Antibody Fv design against a WD40 repeat protein from Planotetraspora silvatica

The binder covers a patch of strands and connecting loops on a WD40 repeat domain-containing protein from Planotetraspora silvatica. The strands present leucines, alanines and aromatic rings, while charged side chains lie both among them and in the loops, including the tail of the sequence shown, which may be one domain of a larger protein. All structures here are computed, and every effect on binding is a prediction drawn from them, not a measurement.

Target sequence: MARATLTGHIDGVAAVVFRPDGTVLATVCRDRTARLWDVRSPYTPRPLGILEGHTDWIRGVAFSPDGIALATTSGDKAVRLWDVRSPNRPQQLAALKGHSAWVWGVAFSPDGTTLATAGGDNIVRLWRAAEGG

The starting binder is an antibody Fv: VH: QVQLVQSGAEVKKPGSSVKVSCKASGGTLSMYAISWVRQAPGQGLEWMGGIIIVADEINYAQKFQGRVTITADESTSTAYMELSSLRSEDTAVYYCARKPILPSGYTGEVWGQGTTVTVSS VL: QSVLTQPPSVSEAPRQRVTISCSGSSSNIGGYDVNWYQQLPGKAPKLLIYYDDERISGVSDRFSGSKSGTSASLAISGLQSEDEADYYCAAKDSSLNAYVFGGGTQLTVL

Folding the sequences together gives this model.
Amino acid sequence: MARATLTGHIDGVAAVVFRPDGTVLATVCRDRTARLWDVRSPYTPRPLGILEGHTDWIRGVAFSPDGIALATTSGDKAVRLWDVRSPNRPQQLAALKGHSAWVWGVAFSPDGTTLATAGGDNIVRLWRAAEGG
Amino acid sequence: QVQLVQSGAEVKKPGSSVKVSCKASGGTLSMYAISWVRQAPGQGLEWMGGIIIVADEINYAQKFQGRVTITADESTSTAYMELSSLRSEDTAVYYCARKPILPSGYTGEVWGQGTTVTVSS
Amino acid sequence: QSVLTQPPSVSEAPRQRVTISCSGSSSNIGGYDVNWYQQLPGKAPKLLIYYDDERISGVSDRFSGSKSGTSASLAISGLQSEDEADYYCAAKDSSLNAYVFGGGTQLTVL
């Protein structure tokens, strides 16, 4: 059975992740963009918003557990946070500083209160995003 | 629970400066936006500026550009707002507010009790 | 003088419904989420509604927010005397590169 191909990135795609509800895909790329895609239809995926702001390759990506925030990590040493409640018009929330080298990995804790980032500075940083409940 | 505890009331002369502190008791300033909002007697709320420490990002409302300085000390979980060249119309209650930078954390928005600054000659 | 325009006051009888309007532009309400704040006399503001229409935990379902185009509304049904307060809409504004509060609306329960 033929499967859909998502095109638009102009360099190597480094990572993909589904939003927890399975209807949106995030892709991150060496072209310094992240992209959101409507994947509710397996035959006709649609491009949604483009996330611009990183100045180097994007390496890592994660959705928050509730699916309304996205984190991206990059060779520009930043961790960027995005409001993706409306994935056709994503909004930048902040660019976190603190890593002194490439930031490779990123993950949210299951309750969404903590963000972990892993850098080429040999540091894992924990960012407390909310007081836990 | 986290509380924002602000410094006490101040009486100032025109032309002087005031620095109001805002301490996050039982919490942190990390991963939060800290805003300063003032309210003159009988008037509405007026956003003055804000800081996101982890992003090295500070923004000021145009009206206060050049007179307001917002800083923070993450090690003490304390934000500061300094307003210079005080005038009588700067008489107001000054609030700080801590807002999560992630959208899922809006239940964590907390306001300080307010600091009354009176500018009189 | 705020770019977000609210009526200065509204009043309504107990148990009735009142709507507080907030009128803006494409640079604020049209592009960004609207928050609503309640300020009781002598108290700091308290967030009631965020993301245009989401209630903060513990806020009665008598409070509801909505947005259409560049206008937003806060509706309060089943009015009670403890609803007497000042109400502010707020949003980011891309032209001002700032957060903006509306001028505020004083609600009186008759």

Binder residues carry H: for the heavy chain or L: for the light chain, and target residues have no prefix. Numbering runs sequentially along each chain instead of following an antibody scheme. Each round makes one or more swaps in the incumbent, the best design so far, and is compared with it.

Round 1. H:Tyr32Leu + L:Tyr51Asn is inferior by the score. H:Tyr32, in CDR-H1, hydrogen-bonds to Glu131, whereas the leucine keeps no steady hold on the target. In CDR-L2, the ring of L:Tyr51 lies against Arg85, and the asparagine replaces that packing with a hydrogen bond. Nearby, H:Pro103 gains Arg85 but loses Ala69, and H:Ser30 picks up the Arg128 backbone. Two aromatic rings go at once, so this round cannot say which is missed. The starting design stays.

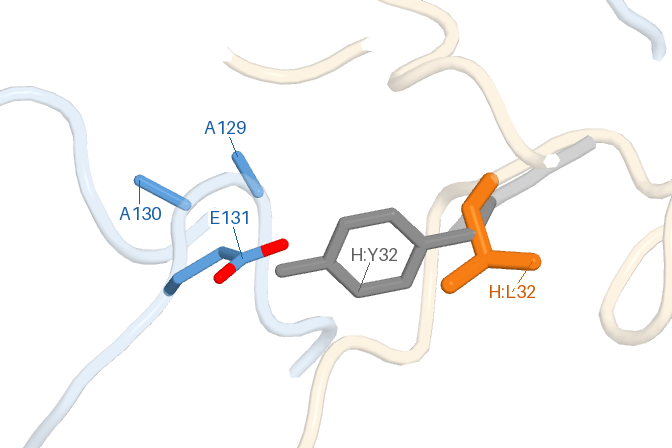
H:Tyr32Leu beside Ala129, Ala130 and Glu131, with the old side chain in gray, the new one in orange and target residues in blue. Each close-up shows one of several predicted models, with close polar atoms joined by dashes; the discussion ignores those that don't recur across predictions.

Round 2. H:Arg98Ser leaves the design far inferior by the score. The arginine, at the base of CDR-H3, forms a salt bridge with Glu131. Serine has neither the charge nor the reach for this, and the complex can no longer be modeled with confidence. The salt bridge probably helps anchor the Fv, and the arginine stays.

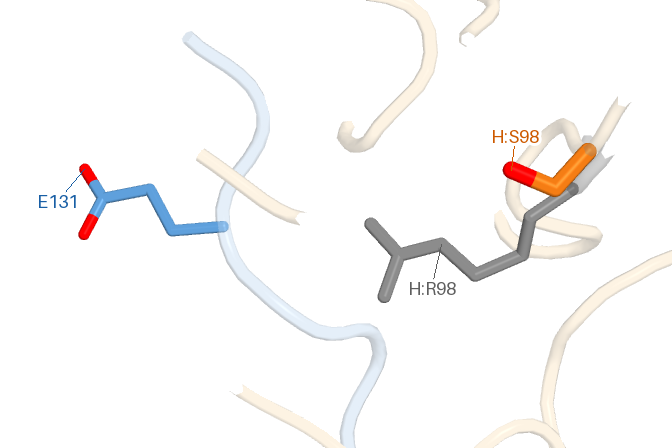
H:Arg98Ser with target Glu131.

Round 3. With H:Pro103Ala + L:Tyr32Asp, the result is far inferior by the score. H:Pro103, in CDR-H3, nestles against Ile68, Ala69, Asp83 and Leu93, and L:Tyr32, in CDR-L1, rests on Gln91. The variant has no dependable binding pose, so its contacts cannot be read. Alanine offers less surface than proline and loosens the backbone, while aspartate puts a negative charge in place of a ring. Either could be responsible, and neither is kept.

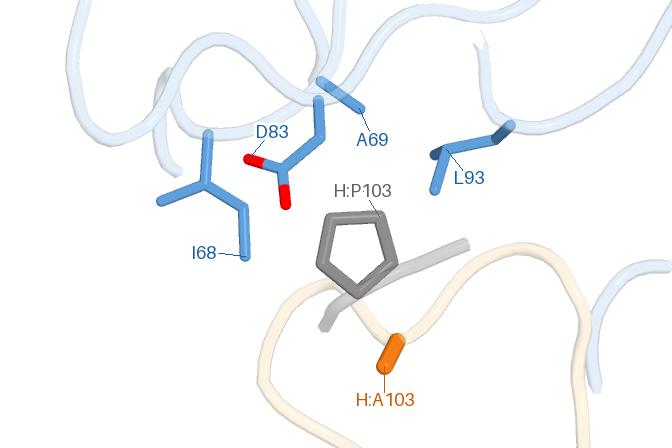
H:Pro103Ala among Ile68, Ala69, Asp83 and Leu93.

Round 4. H:Gly27Lys + H:Leu102Val ranks as inferior by the score. Position H:27 in CDR-H1 only grazes Glu131, whether it is glycine or lysine. In CDR-H3, H:Leu102 reaches Leu81, Phe108 and Ala129, but the shorter valine retains only Ala129. Lost hydrophobic packing is the likelier cause, although the paired swaps leave this unproven. Both are dropped.

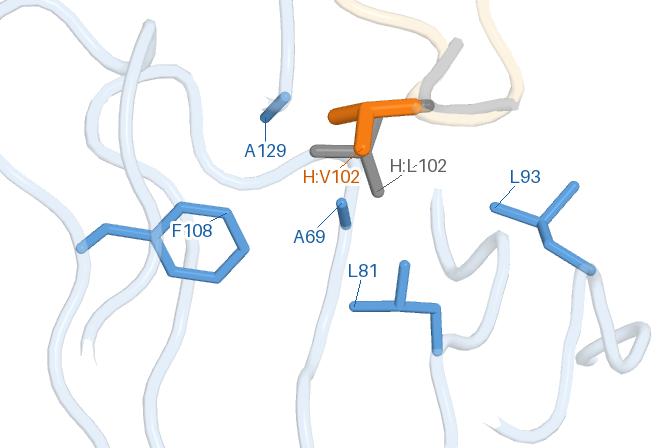
H:Leu102Val with Leu81, Phe108, Ala129 and neighboring target residues.

Round 5. L:Tyr32Asn is level with the incumbent by the score. The tyrosine's packing on Gln91 fades to a faint touch with asparagine, so this ring appears to contribute little. That makes the proline swap a stronger suspect in round 3, though the charged aspartate used there could still do harm. The tyrosine remains.

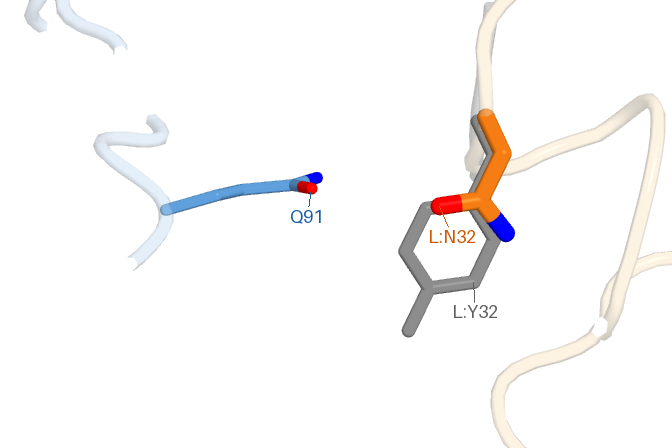
L:Tyr32Asn next to target Gln91.

Round 6. H:Ser30Asp + H:Tyr106Trp is superior by the score. In CDR-H1, the aspartate brushes Arg128 just as the serine does. In CDR-H3, H:Tyr106 has no lasting target contact, while the larger tryptophan reaches Leu93, a suitable nonpolar partner for its indole. L:Tyr51 also gains packing and a hydrogen bond with Asp83, and H:Pro103 loses Ala69. The tryptophan makes the more visible difference, but the aspartate may help through attraction to Arg128. The pair goes forward as the new incumbent.

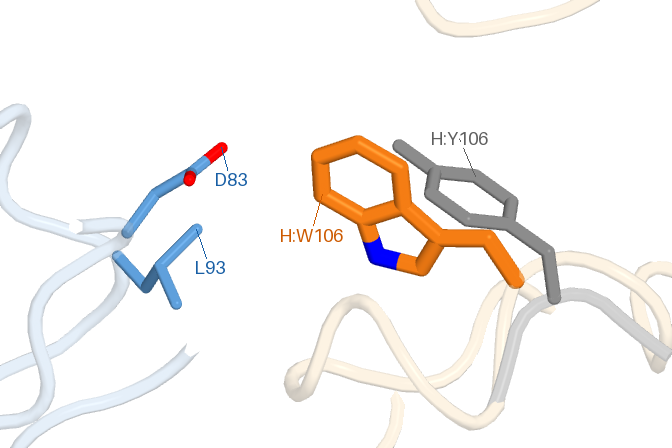
H:Tyr106Trp near Asp83 and Leu93.

Round 7. H:Arg98Asn comes out far inferior by the score. The salt bridge to Glu131 disappears, and asparagine finds no stable partner on the target. H:Pro103 recovers Ala69, while L:Tyr51 stops packing on Asp83. With both serine and asparagine faring badly, the inference is that a small polar group cannot stand in for a long, positive side chain here. The swap is discarded.

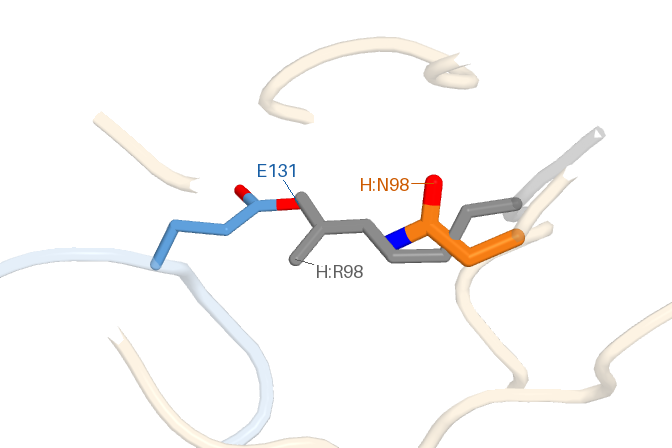
H:Arg98Asn with target Glu131.

Round 8. H:Gly105Phe proves superior by the score. Glycine at this CDR-H3 position makes no steady contact, whereas the phenyl ring lies across Gly112, Thr113 and Ala130. These small loop residues plausibly leave room for a flat ring to cover them. The neighboring H:Ser104 also gains a hydrogen bond to Asp66, so a better-seated loop may be part of the benefit. The phenylalanine joins the incumbent.

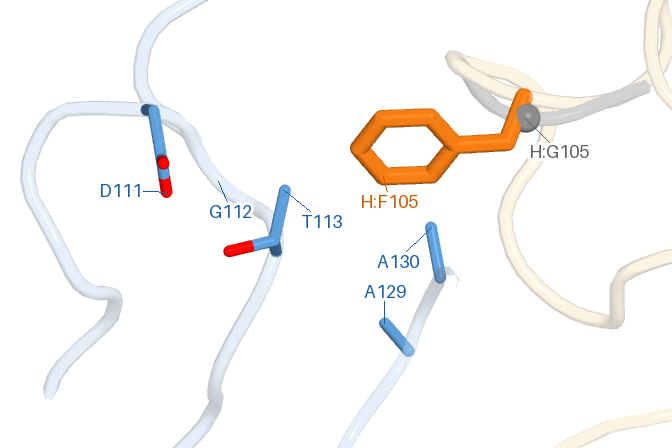
H:Gly105Phe by the Asp111, Gly112 and Thr113 loop and by Ala129 and Ala130.

Round 9. H:Tyr32Phe + L:Glu54Leu is about even with the incumbent by the score. Without its hydroxyl, H:32 loses hydrogen bonds to the side chain and backbone of Glu131, but its ring packs on Ala129 and Ala130. In CDR-L2, L:Glu54 gives up a salt bridge with Arg85, which leucine hardly reaches. H:Asp30 gains contacts with Trp127 and Arg128, while H:Val54 leaves Leu96 and L:Tyr32 leaves Gln91. The lost polar bonds seem either dispensable or offset by the new contacts. Neither swap is adopted.

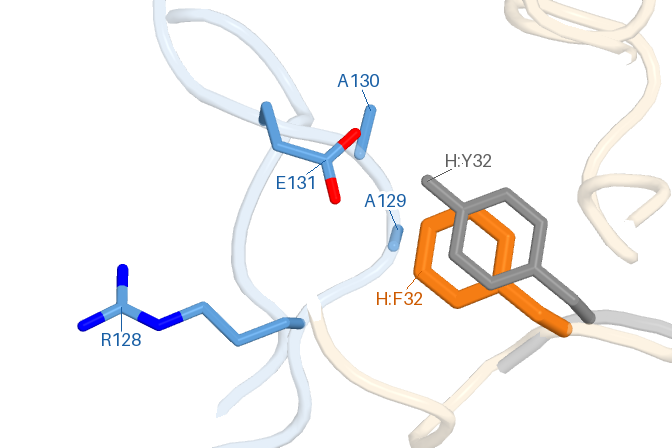
H:Tyr32Phe alongside Arg128, Ala129, Ala130 and Glu131.

Round 10. H:Thr107Lys makes no appreciable difference by the score. Neither residue at this CDR-H3 position engages the target steadily. Small shifts elsewhere, such as H:Leu102 touching Phe108 and L:Tyr32 slipping off Gln91, bring no net gain, and the incumbent stands.

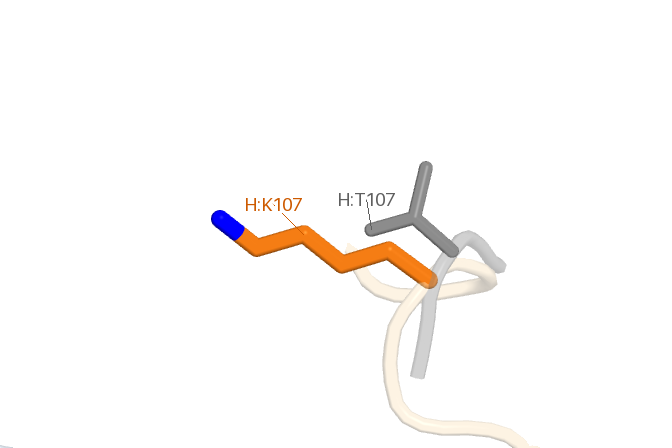
H:Thr107Lys, with no target residue close enough to be drawn.

Round 11. H:Trp106Pro is inferior by the score. In this incumbent the tryptophan touches Asp83 and Leu93 only lightly, and proline loses even that. H:Leu102 also lets go of Ala129, H:Pro103 of Asp83 and H:Tyr32 of a hydrogen bond to Glu131, although CDR-H1 gains contacts with Trp127 and Arg128. The spread of losses suggests that the tryptophan supports the shape of CDR-H3, or that proline distorts it. Tryptophan is retained.

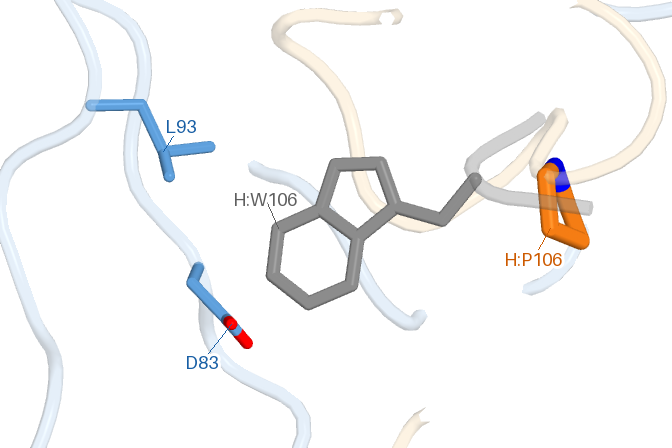
H:Trp106Pro near Asp83 and Leu93.

Round 12. By the score, L:Tyr51Asn + L:Asp53Gln roughly ties with the incumbent. L:Tyr51 packs on Asp83 and Arg85 and hydrogen-bonds to Asp83, and the asparagine trades all this for a hydrogen bond to Arg85. Its CDR-L2 neighbor L:Asp53 skims Arg85, while the glutamine has no steady contact. H:Asp30 draws closer to Trp127 and Arg128 as packing on Ile68, Gln91 and Leu96 loosens. The tolerance of L:Tyr51Asn hints that H:Tyr32Leu was the costly swap in round 1, though the background differs. Nothing is carried forward.

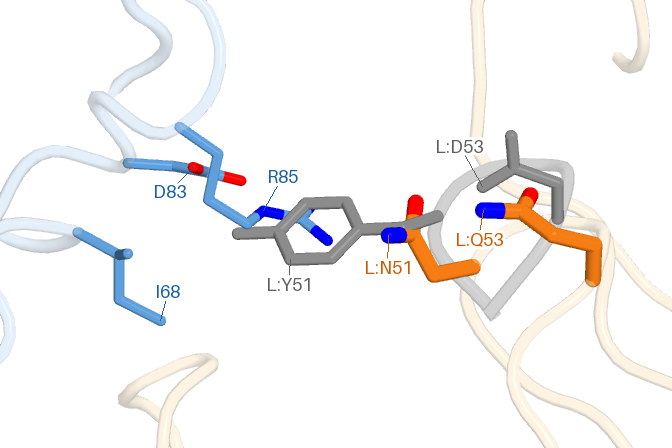
L:Tyr51Asn + L:Asp53Gln with Ile68, Asp83 and Arg85.

Round 13. H:Thr107Lys + H:Gly108Arg yields a design that is superior by the score. The lysine again has no steady target contact. In CDR-H3, H:Gly108 has none either, but the arginine reaches the backbone of Glu131 and hydrogen-bonds to it. Since the lysine alone changed little in this same incumbent, the arginine most likely drives the gain. Its long, positive side chain suits the acidic tail already held by H:Arg98. Both swaps enter the incumbent.

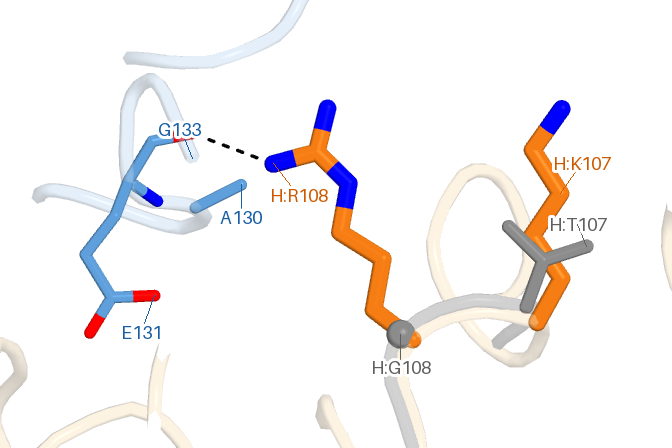
H:Gly108Arg + H:Thr107Lys with Ala130, Glu131 and Gly133.

Round 14. H:Thr28Tyr + L:Gly31Trp is neither superior nor inferior by the score. In CDR-H1, the tyrosine keeps the threonine's backbone hydrogen bond to Glu131 and adds packing on Arg128 and Glu131. In CDR-L1, where glycine scarcely meets Gln91, tryptophan packs against and hydrogen-bonds with Arg89 and Gln91. H:Asp30 even forms a salt bridge with Arg128. The contacts do not explain why this larger interface earns nothing, and the swaps are left out.

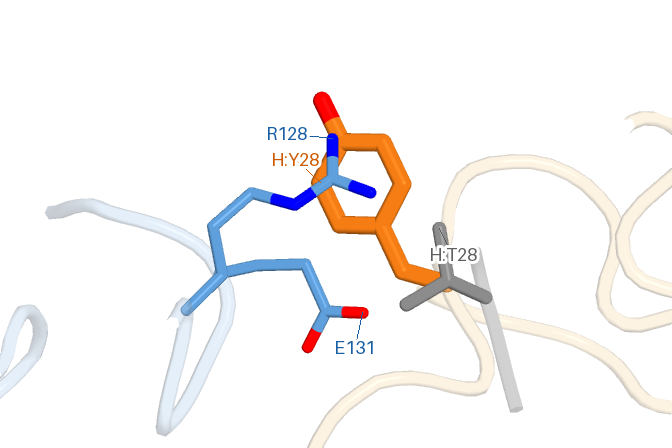
H:Thr28Tyr beside Arg128 and Glu131.

Round 15. H:Tyr32His + H:Ile58Thr matches the incumbent by the score, more or less. Histidine loses the tyrosine's hydrogen bond to Glu131 and only skims the stretch from Arg128 to Glu131. Position H:58, in CDR-H2, has no steady target contact before or after. H:Asp30 again gains Trp127 and Arg128 while H:Val54 loses Leu96. Designs with phenylalanine or histidine at H:32 hold up and the one with leucine does not, so a ring may matter more than the hydroxyl, though each came with a second swap. The incumbent is unchanged.

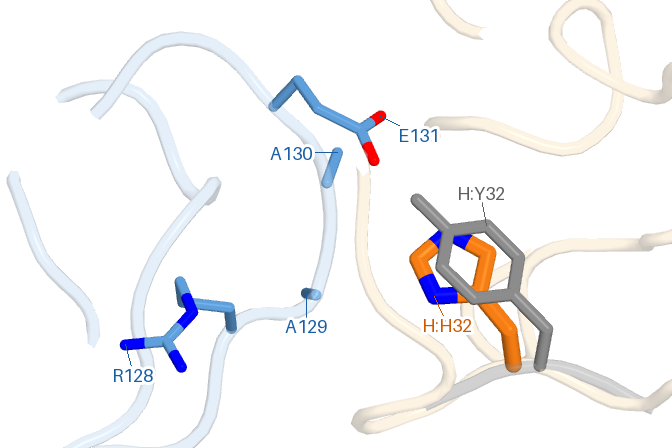
H:Tyr32His alongside Arg128, Ala129, Ala130 and Glu131.

The best design is the one from round 13, carrying H:Ser30Asp + H:Gly105Phe + H:Tyr106Trp + H:Thr107Lys + H:Gly108Arg with the light chain unchanged. It is far superior to the start by the score, and its interface is predicted with confidence.

Final sequence: VH: QVQLVQSGAEVKKPGSSVKVSCKASGGTLDMYAISWVRQAPGQGLEWMGGIIIVADEINYAQKFQGRVTITADESTSTAYMELSSLRSEDTAVYYCARKPILPSFWKREVWGQGTTVTVSS VL: QSVLTQPPSVSEAPRQRVTISCSGSSSNIGGYDVNWYQQLPGKAPKLLIYYDDERISGVSDRFSGSKSGTSASLAISGLQSEDEADYYCAAKDSSLNAYVFGGGTQLTVL

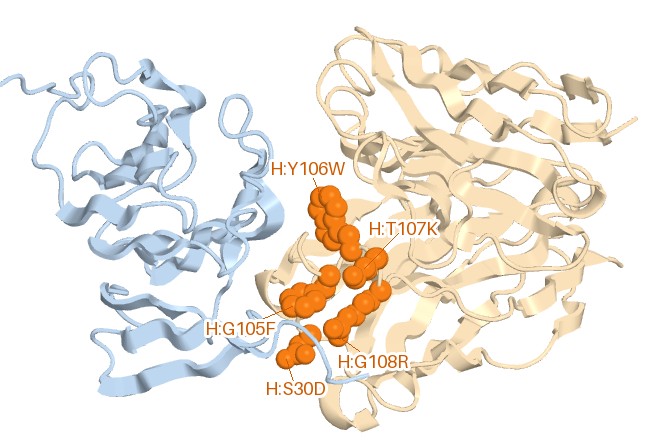
The whole final complex, with the target in pale blue, the binder in pale orange and side chains that differ from the start as orange spheres.

The predictions favor a binder that grips this target mainly through CDR-H3. Glu131 calls for long, positive side chains, with H:Arg98 pairing with its carboxylate and H:Arg108 reaching its backbone. The nonpolar surface favors leucine at H:102 against Leu81 and Ala129, proline at H:103 against Ile68, Ala69 and Leu93, and tryptophan at H:106 by Leu93, though the evidence for the first two comes from paired swaps. Phenylalanine at H:105 usefully covers Gly112, Thr113 and Ala130. An aromatic ring appears preferable at H:32, and H:Met31 and H:Val54, both untested, cover Leu96 and Trp127.

The models argue against short, neutral residues at H:98, proline at H:106 and, less certainly, smaller side chains at H:102 and H:103. Light-chain contacts around Arg85 and Gln91 look more forgiving, and adding bulk at H:28 and L:31 brings more contact without any predicted gain in binding.